Designing a nanobody against a putative glutamine amidotransferase

A phenylalanine in a surface loop is the landmark of this site on a putative glutamine amidotransferase from Bacillales. The binder is a nanobody of 124 residues. All structures and binding effects described here are predicted by computation, and none has been measured.

Target sequence: MSTTYKHSKKPLIGITTWRRDLPTFLGEKTDLYTIGPEYVEAIEEAGGMPILLPHAKPEAAPMYLDLLDGLLVSGGGDVDPSSYGQTNAGKSYDVKPSADAFEIALLHEAYKRKLPTLGICRGFQIMQVAFEGTMLQDLHEVFPFHPKNEGKPEYILSQNHTVSFAEDSILADVYGSVTRTVNTIHHQCIQTVGDGWTPIGWSEDGIIEAVQASGDWLALGVQWHPEKLKDEAEHKLFAYFIQAAWKGRK

Starting nanobody: QVQLQESGGGLVQAGGSLKLSCTASGLTDSIDRMGWFRQIARKKREFVASIKSKDGSTNYLDSVKGRFIISRDDAKNTLYLQMNSLKPEDTAVYYCAAQTVDDDADPPLTENYWGQGTQVTVSS

In silico complex, binder last:
Amino acid sequence: MSTTYKHSKKPLIGITTWRRDLPTFLGEKTDLYTIGPEYVEAIEEAGGMPILLPHAKPEAAPMYLDLLDGLLVSGGGDVDPSSYGQTNAGKSYDVKPSADAFEIALLHEAYKRKLPTLGICRGFQIMQVAFEGTMLQDLHEVFPFHPKNEGKPEYILSQNHTVSFAEDSILADVYGSVTRTVNTIHHQCIQTVGDGWTPIGWSEDGIIEAVQASGDWLALGVQWHPEKLKDEAEHKLFAYFIQAAWKGRK
Amino acid sequence: QVQLQESGGGLVQAGGSLKLSCTASGLTDSIDRMGWFRQIARKKREFVASIKSKDGSTNYLDSVKGRFIISRDDAKNTLYLQMNSLKPEDTAVYYCAAQTVDDDADPPLTENYWGQGTQVTVSS
Repeated sequence: MSTTYKHSKKPLIGITTWRRDLPTFLGEKTDLYTIGPEYVEAIEEAGGMPILLPHAKPEAAPMYLDLLDGLLVSGGGDVDPSSYGQTNAGKSYDVKPSADAFEIALLHEAYKRKLPTLGICRGFQIMQVAFEGTMLQDLHEVFPFHPKNEGKPEYILSQNHTVSFAEDSILADVYGSVTRTVNTIHHQCIQTVGDGWTPIGWSEDGIIEAVQASGDWLALGVQWHPEKLKDEAEHKLFAYFIQAAWKGRK
Repeated sequence: QVQLQESGGGLVQAGGSLKLSCTASGLTDSIDRMGWFRQIARKKREFVASIKSKDGSTNYLDSVKGRFIISRDDAKNTLYLQMNSLKPEDTAVYYCAAQTVDDDADPPLTENYWGQGTQVTVSS
């Protein structure tokens, strides 16, 4: 009889981190694993227990997932264009190939286990890249009407647009609506979705904003930042994810 | 604050031409860019063409370059799309779009407005 870490009262949710150089009293470029507190808060408010993940080697991914009831792939820097068969056109920044490699390994293992998974912004993008999807490195070359994230942070954070959902999608069910106004904080977008994925949401100008895994893997990706929207609708998204993690426990 | 009304759609045989119009009304002085999108049934909206108010620069979807010409009559606040050498694949609902700039923001904020759409059907 094996004892598992899944005997806790709350589902354990792994959250990927953003490794970057930030100014501290130790120097202008202190190497840190970082995470926006909004991810942690969203998981806690929905009844999960968040666990922050480092950038380990890909072969460690099964061991990390052994501890978890669900996986949240958070936002961050740009995905390495070589991961989707392109050369960097000078439009991809803050690229960390080791983070990409670890996160792709986590996603492949999560698929194998049918572990509930939620991808947000960069997490949405690398989720598709992990399954042979592709990206546009500068979305404004193809989508000139898409809001630009320029200027002071408060202006960037106030940018929004409307997303429409497929009527039979998980998101239409969760929100109780086929449209939502959401934030838009990204400069790259999905070009083609990955194998085994279905687009389920679009911006008014045609960008893929949400995807759902086919079959019995409960996995969702969204391009916007639901963790930064403090409303009941986005709480329903995180509650749905936590409930799936709870039901999938063994 | 901006209303857009399309006209000029219809049925045309392959190889034919149509000219779409879009008249803007309301707070039109803030319009920075206008353009056309199209939607084929059960698919996402697809960008077709745009024109900037400031310098008249244009941008086109690759598959329509050389066949479609976007233009604007500033005096009439009217956007045009001349569609030539039409193909059955061009069958869609065509939407006019306008992007405004809020001059009071720093940097300026933008907002997008959409028309109701006009059907273009190209028969083989």

Residues are numbered sequentially along each chain, not by an antibody scheme. The phenylalanine is the target's Phe145, in a loop that runs on to Lys152, with Tyr155 in a nearby helix. Every substitution is in the nanobody, and each mutant is built on and compared with the current lead, initially the starting design.

Q: In CDR3, Ala98 grazes the target's Phe145, while Gln99 rests against it and hydrogen bonds to its backbone. What happens with Ala98Ile and Gln99Phe together?

A: The pair is predicted to be very harmful and is dropped. The mutant has no reliable docked position. Phenylalanine cannot make the glutamine's side-chain hydrogen bond, and the added bulk may crowd Phe145, but the two effects cannot be separated.

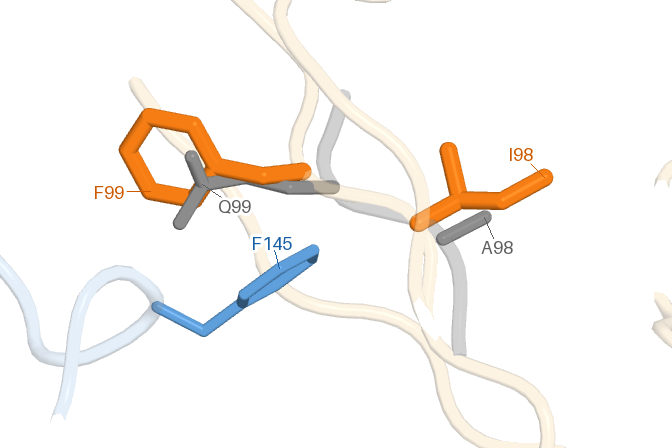
Ala98Ile and Gln99Phe beside the target's Phe145, with old side chains gray, new ones orange and target residues blue. Here and below, any dashes link polar atoms that lie close in one sampled model; the text counts only contacts that most of the models share.

Q: Pro108 in CDR3 makes no lasting contact with the target. How does Pro108Thr fare?

A: This mutant is predicted to bind more tightly and becomes the current lead. Thr108 lies against the target's Glu150 and hydrogen bonds to its backbone. Elsewhere, the nanobody's Arg33 gains contact with the target's Pro144, while its Trp114 loses a hydrogen bond to the target's Glu204. The gain plausibly comes from giving an idle position a hydroxyl that can pair with exposed backbone.

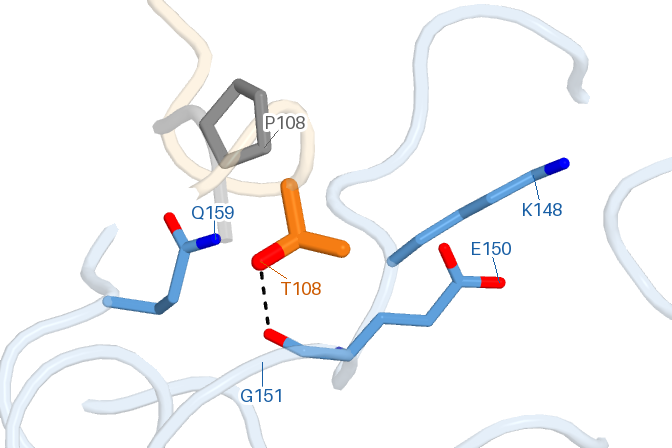
Pro108Thr with the target's Lys148, Glu150, Gly151 and Gln159.

Q: Ala97 in CDR3 touches the target's Phe145, as does the hydrogen-bonding Gln99. What do Ala97Tyr and Gln99Phe do?

A: Predicted binding is far weaker, and the lead stands. No convincing complex emerges. Aromatic rings can stack well, but they need room, and these probably compete for the space Phe145 occupies. The loss of the glutamine's hydrogen bond could also be responsible.

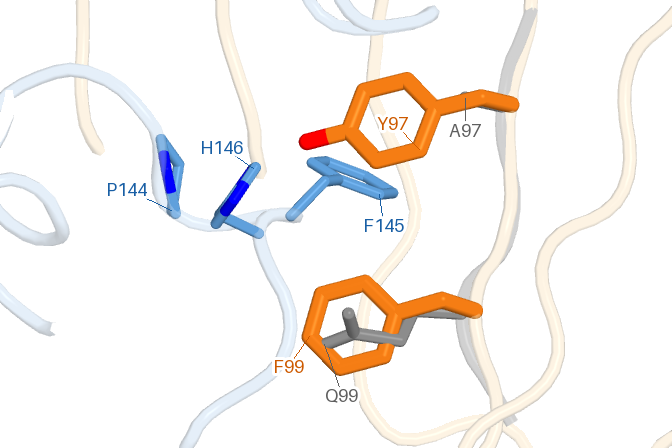
Ala97Tyr and Gln99Phe near the target's Pro144, Phe145 and His146.

Q: Also in CDR3, Asp106 leans on the target's Tyr155, and Asn112 touches Phe145 and hydrogen bonds to its backbone. What follows from Asp106Glu with Asn112Met?

A: The combination is predicted to be harmful and is set aside. Glu106 holds no steady contact, and Met112 still touches Phe145 but lacks the hydrogen bond. The nanobody's Asn59 picks up the target's Pro144, but its Lys44 loses Gly206 and its Leu109 loses Tyr155. Either longer side chain could be unsettling the fit.

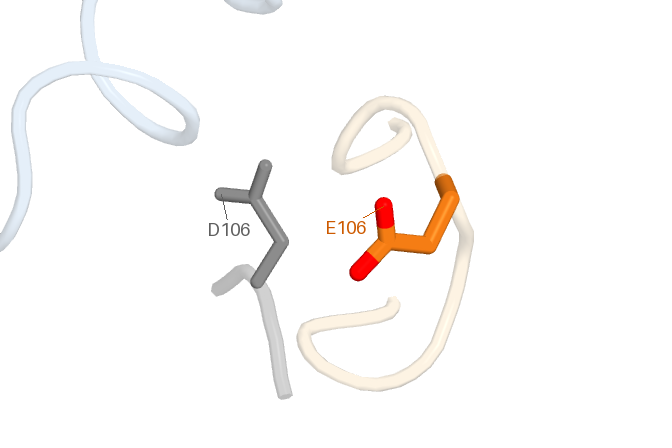
Asp106Glu, with no target residue close enough to be drawn.

Q: Thr108 touches the target's Glu150 and hydrogen bonds to its backbone. What is the effect of Thr108Val?

A: The mutant is predicted to bind more weakly, so threonine stays. Val108 leaves Glu150, and its backbone hydrogen bonds to the target's Tyr155 instead. Valine has nearly the shape of threonine, with a methyl in place of the hydroxyl. Since both valine and proline do worse here, the hydroxyl looks like the useful feature.

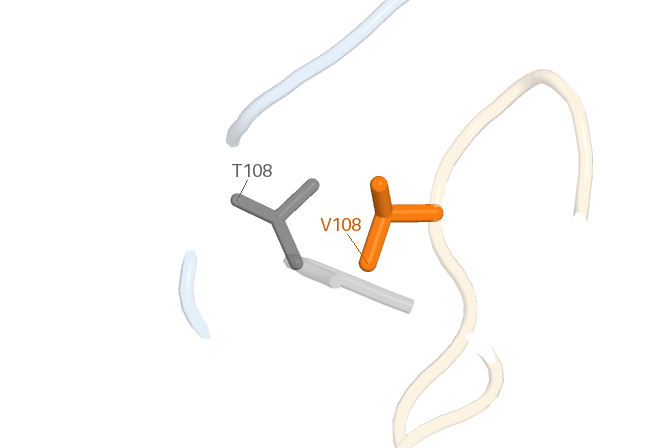
Thr108Val, with no target residue within drawing range.

Q: Ser50 in CDR2 and Ala97 in CDR3 both sit against the target's Phe145. How do Ser50Arg and Ala97Tyr turn out?

A: Together they are predicted to be severely harmful, and neither is kept. The modelled nanobody finds no dependable placement. Two small side chains have become large ones, which probably overfills the hollow that receives Phe145.

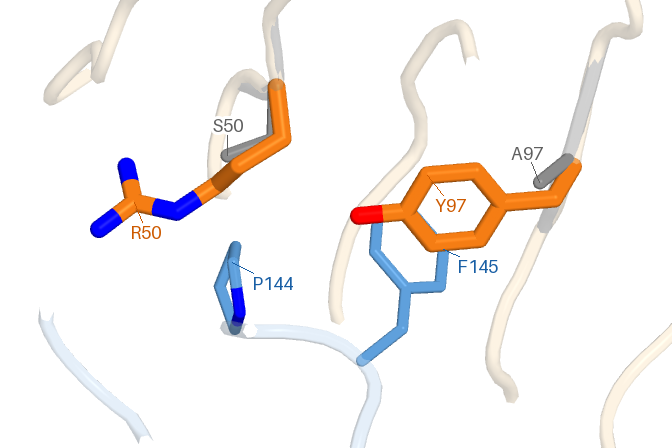
Ser50Arg and Ala97Tyr next to the target's Pro144 and Phe145.

Q: In the current lead's CDR3, Pro107 has no steady target contact and Leu109 rests on the target's Tyr155. What comes of Pro107Gly with Leu109Ser?

A: This mutant is predicted to bind much more tightly and takes over as the current lead. The new residues make only glancing contacts, Gly107 with the target's Glu150, Gly151 and Tyr155, and Ser109 with Asn149 and Tyr155. The clearer gains are next door. The nanobody's Asp104 now hydrogen bonds to Tyr155, and its Asp106 lies against the target's Lys152, with a hydrogen bond joining their backbones. Removing a rigid proline and a bulky leucine may let CDR3 settle along the target loop, though neither substitution can be credited alone.

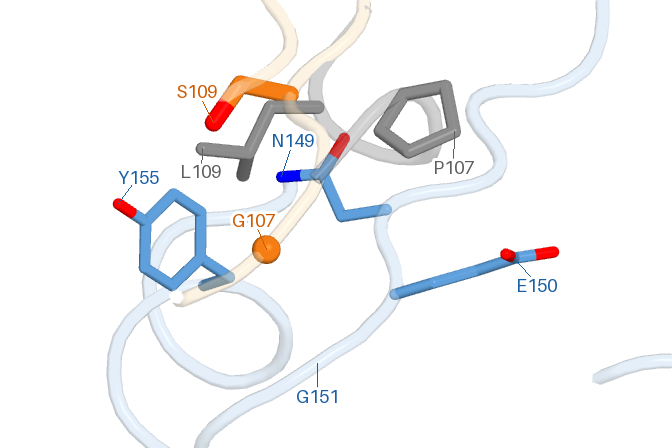
Pro107Gly and Leu109Ser with the target's Asn149, Glu150, Gly151 and Tyr155.

Q: Asn112 touches the target's Phe145 and hydrogen bonds to its backbone. What does Asn112Gln do?

A: It is predicted to be very harmful and is discarded. The complex can no longer be modelled with confidence. Glutamine carries the same amide as asparagine, one methylene farther out, so this position seems to need the right reach as well as the right chemistry. That also fits the lost hydrogen bond with methionine.

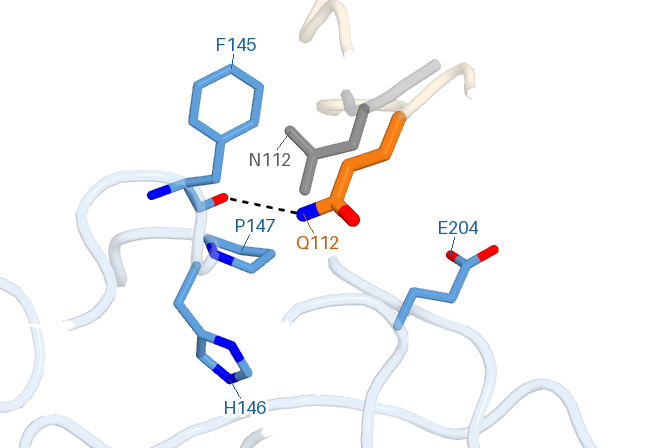
Asn112Gln among the target's Phe145, His146, Pro147 and Glu204.

Q: Neither Ser53 in CDR2 nor Glu111 in CDR3 keeps a contact with the target. What about Ser53Ile and Glu111Lys?

A: The pair is predicted to be harmless but brings no clear gain, and the lead is unchanged. Neither new residue engages the target, which probably explains why added hydrophobicity and a reversed charge matter so little.

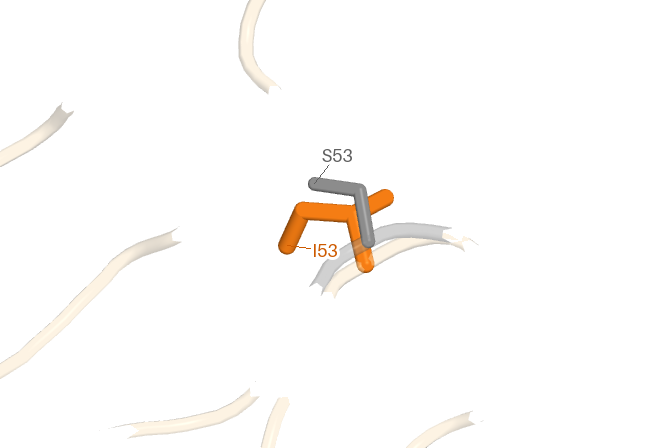
Ser53Ile, with no target residue near enough to appear.

Q: Arg33 in CDR1 lies against the target's Pro144 and Phe145, and Ala97 touches Phe145. How does Arg33Trp with Ala97Asp fare?

A: The mutant is predicted to bind far more weakly and is rejected. It settles into no trustworthy binding position. Aspartate may be costly to bury beside a nonpolar ring, and the broad tryptophan may not fit where a flexible arginine does.

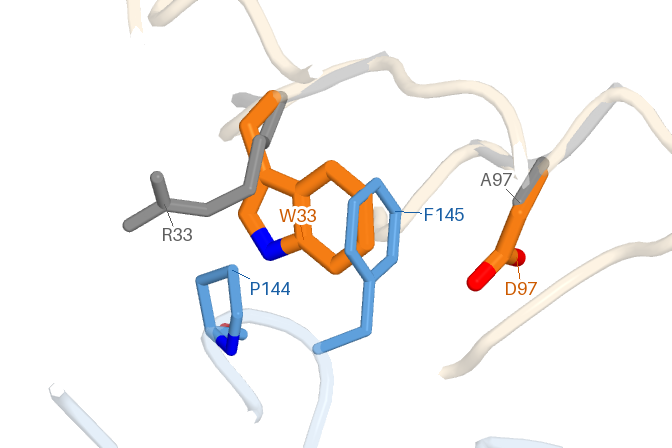
Arg33Trp and Ala97Asp beside the target's Pro144 and Phe145.

Q: Asp104 in CDR3 hydrogen bonds to the target's Tyr155. What happens with Asp104Asn?

A: Predicted binding is about the same, and the lead keeps its aspartate. Asn104 retains the hydrogen bond and also rests against Tyr155, while the nanobody's Thr110 loses a hydrogen bond to the target's Asn149. The tyrosine appears to accept a polar partner with or without a charge.

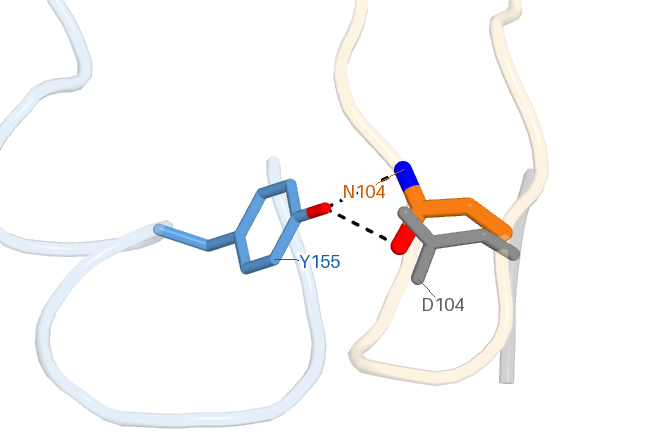
Asp104Asn with the target's Tyr155.

Q: Gly35 in CDR1 brushes the target's Phe145, and Gly107 skims Glu150, Gly151 and Tyr155. What is the result of Gly35Lys and Gly107Trp?

A: They are predicted to be highly harmful and are not carried forward. No credible docking remains. A glycine close to the target often leaves little space for a side chain, so either replacement could clash.

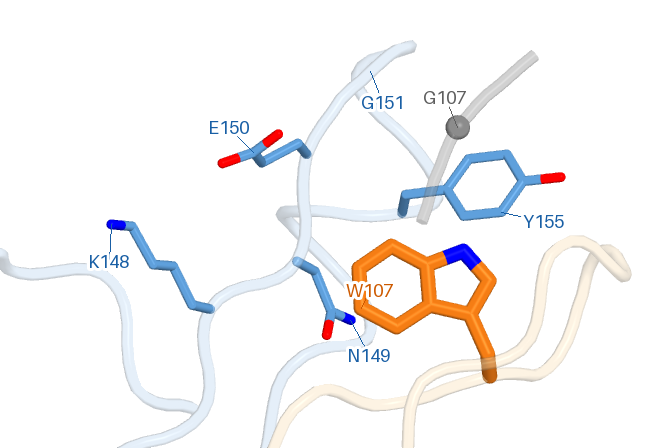
Gly107Trp near the target's Lys148, Asn149, Glu150, Gly151 and Tyr155.

Q: Gly107 lightly meets the target's Glu150, Gly151 and Tyr155, and Ser109 does the same with Asn149 and Tyr155. Where do Gly107Met and Ser109Gly take the design?

A: The mutant is predicted to bind more weakly, and the lead holds. Met107 presses against Tyr155, while Gly109 has no lasting contact. The nanobody's Asp104 loses its hydrogen bond to Tyr155, and its Asp106 parts from Lys152. These are the contacts that arrived with Gly107 and Ser109, which suggests that this pair supports a loop shape worth more than one hydrophobic contact.

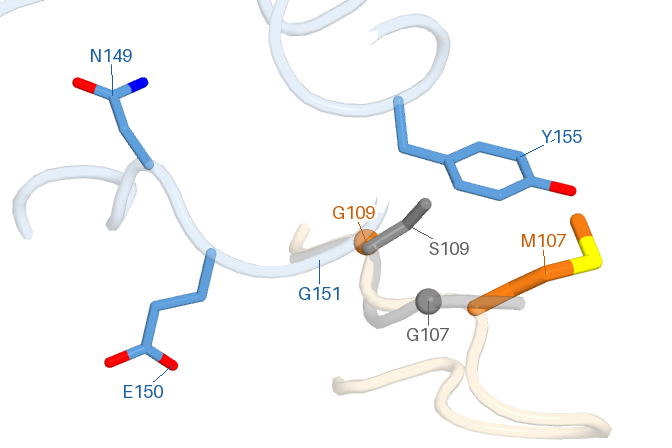
Gly107Met and Ser109Gly with the target's Asn149, Glu150, Gly151 and Tyr155.

Q: Arg33 touches both Pro144 and Phe145 of the target. How does Arg33Pro turn out?

A: It is predicted to be harmful, so arginine stays. Pro33 still meets Phe145 but no longer reaches Pro144. The shorter side chain probably covers less of the site, and proline may also strain CDR1.

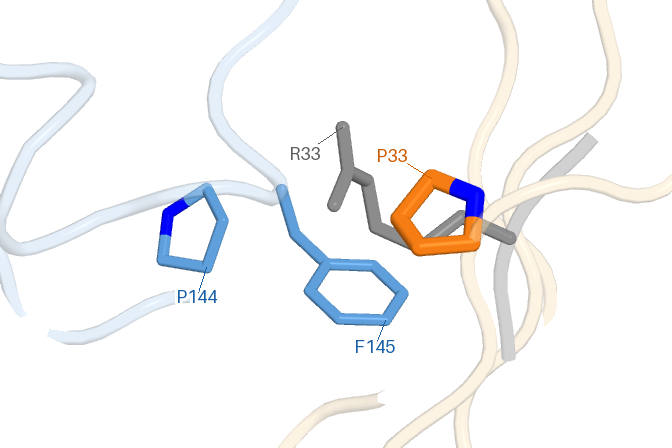
Arg33Pro beside the target's Pro144 and Phe145.

The best design overall carries Pro107Gly, Pro108Thr and Leu109Ser. It is predicted to bind much more tightly than the starting nanobody, with moderate confidence in its modelled interface.

Final nanobody: QVQLQESGGGLVQAGGSLKLSCTASGLTDSIDRMGWFRQIARKKREFVASIKSKDGSTNYLDSVKGRFIISRDDAKNTLYLQMNSLKPEDTAVYYCAAQTVDDDADGTSTENYWGQGTQVTVSS

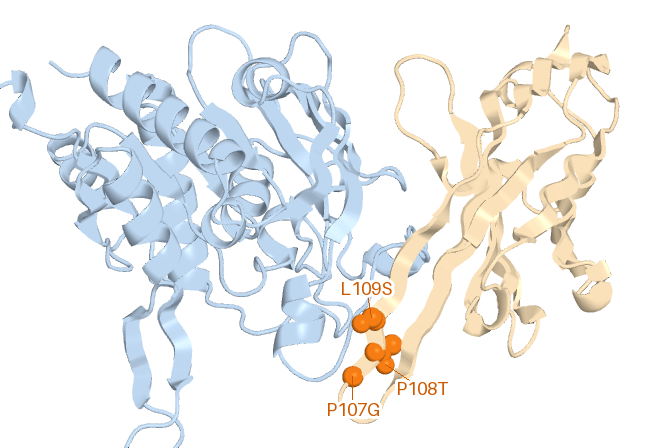
The whole final complex, with the target pale blue, the nanobody pale orange and the side chains that differ from the start as orange spheres.

The predictions favor a binder that cradles the target's Phe145 without crowding it. The nanobody's Arg33, Phe37, Phe47, small Ser50 and small Ala97 surround that residue, while the amides of Gln99 and Asn112 hydrogen bond to its backbone. Framework residues Lys44 and Trp114, never varied here, cover the target's Trp202 and its Glu204 to Gly206 loop.

Along the target's Lys148 to Tyr155 stretch, the predictions favor a close-fitting, polar CDR3, with glycine at 107, threonine at 108 and serine at 109. In the final model, Thr108 pairs backbone to backbone with the target's Glu150, Thr110 hydrogen bonds to Lys148 and Asn149, and Asp106 adds a salt bridge to its backbone bond with Lys152. Either aspartate or asparagine at 104 serves Tyr155.

The predictions argue against a longer side chain at 112, valine at 108 and proline at 33. They also disfavor bulk at 107 and added bulk or charge around Phe145, although that evidence comes from paired substitutions.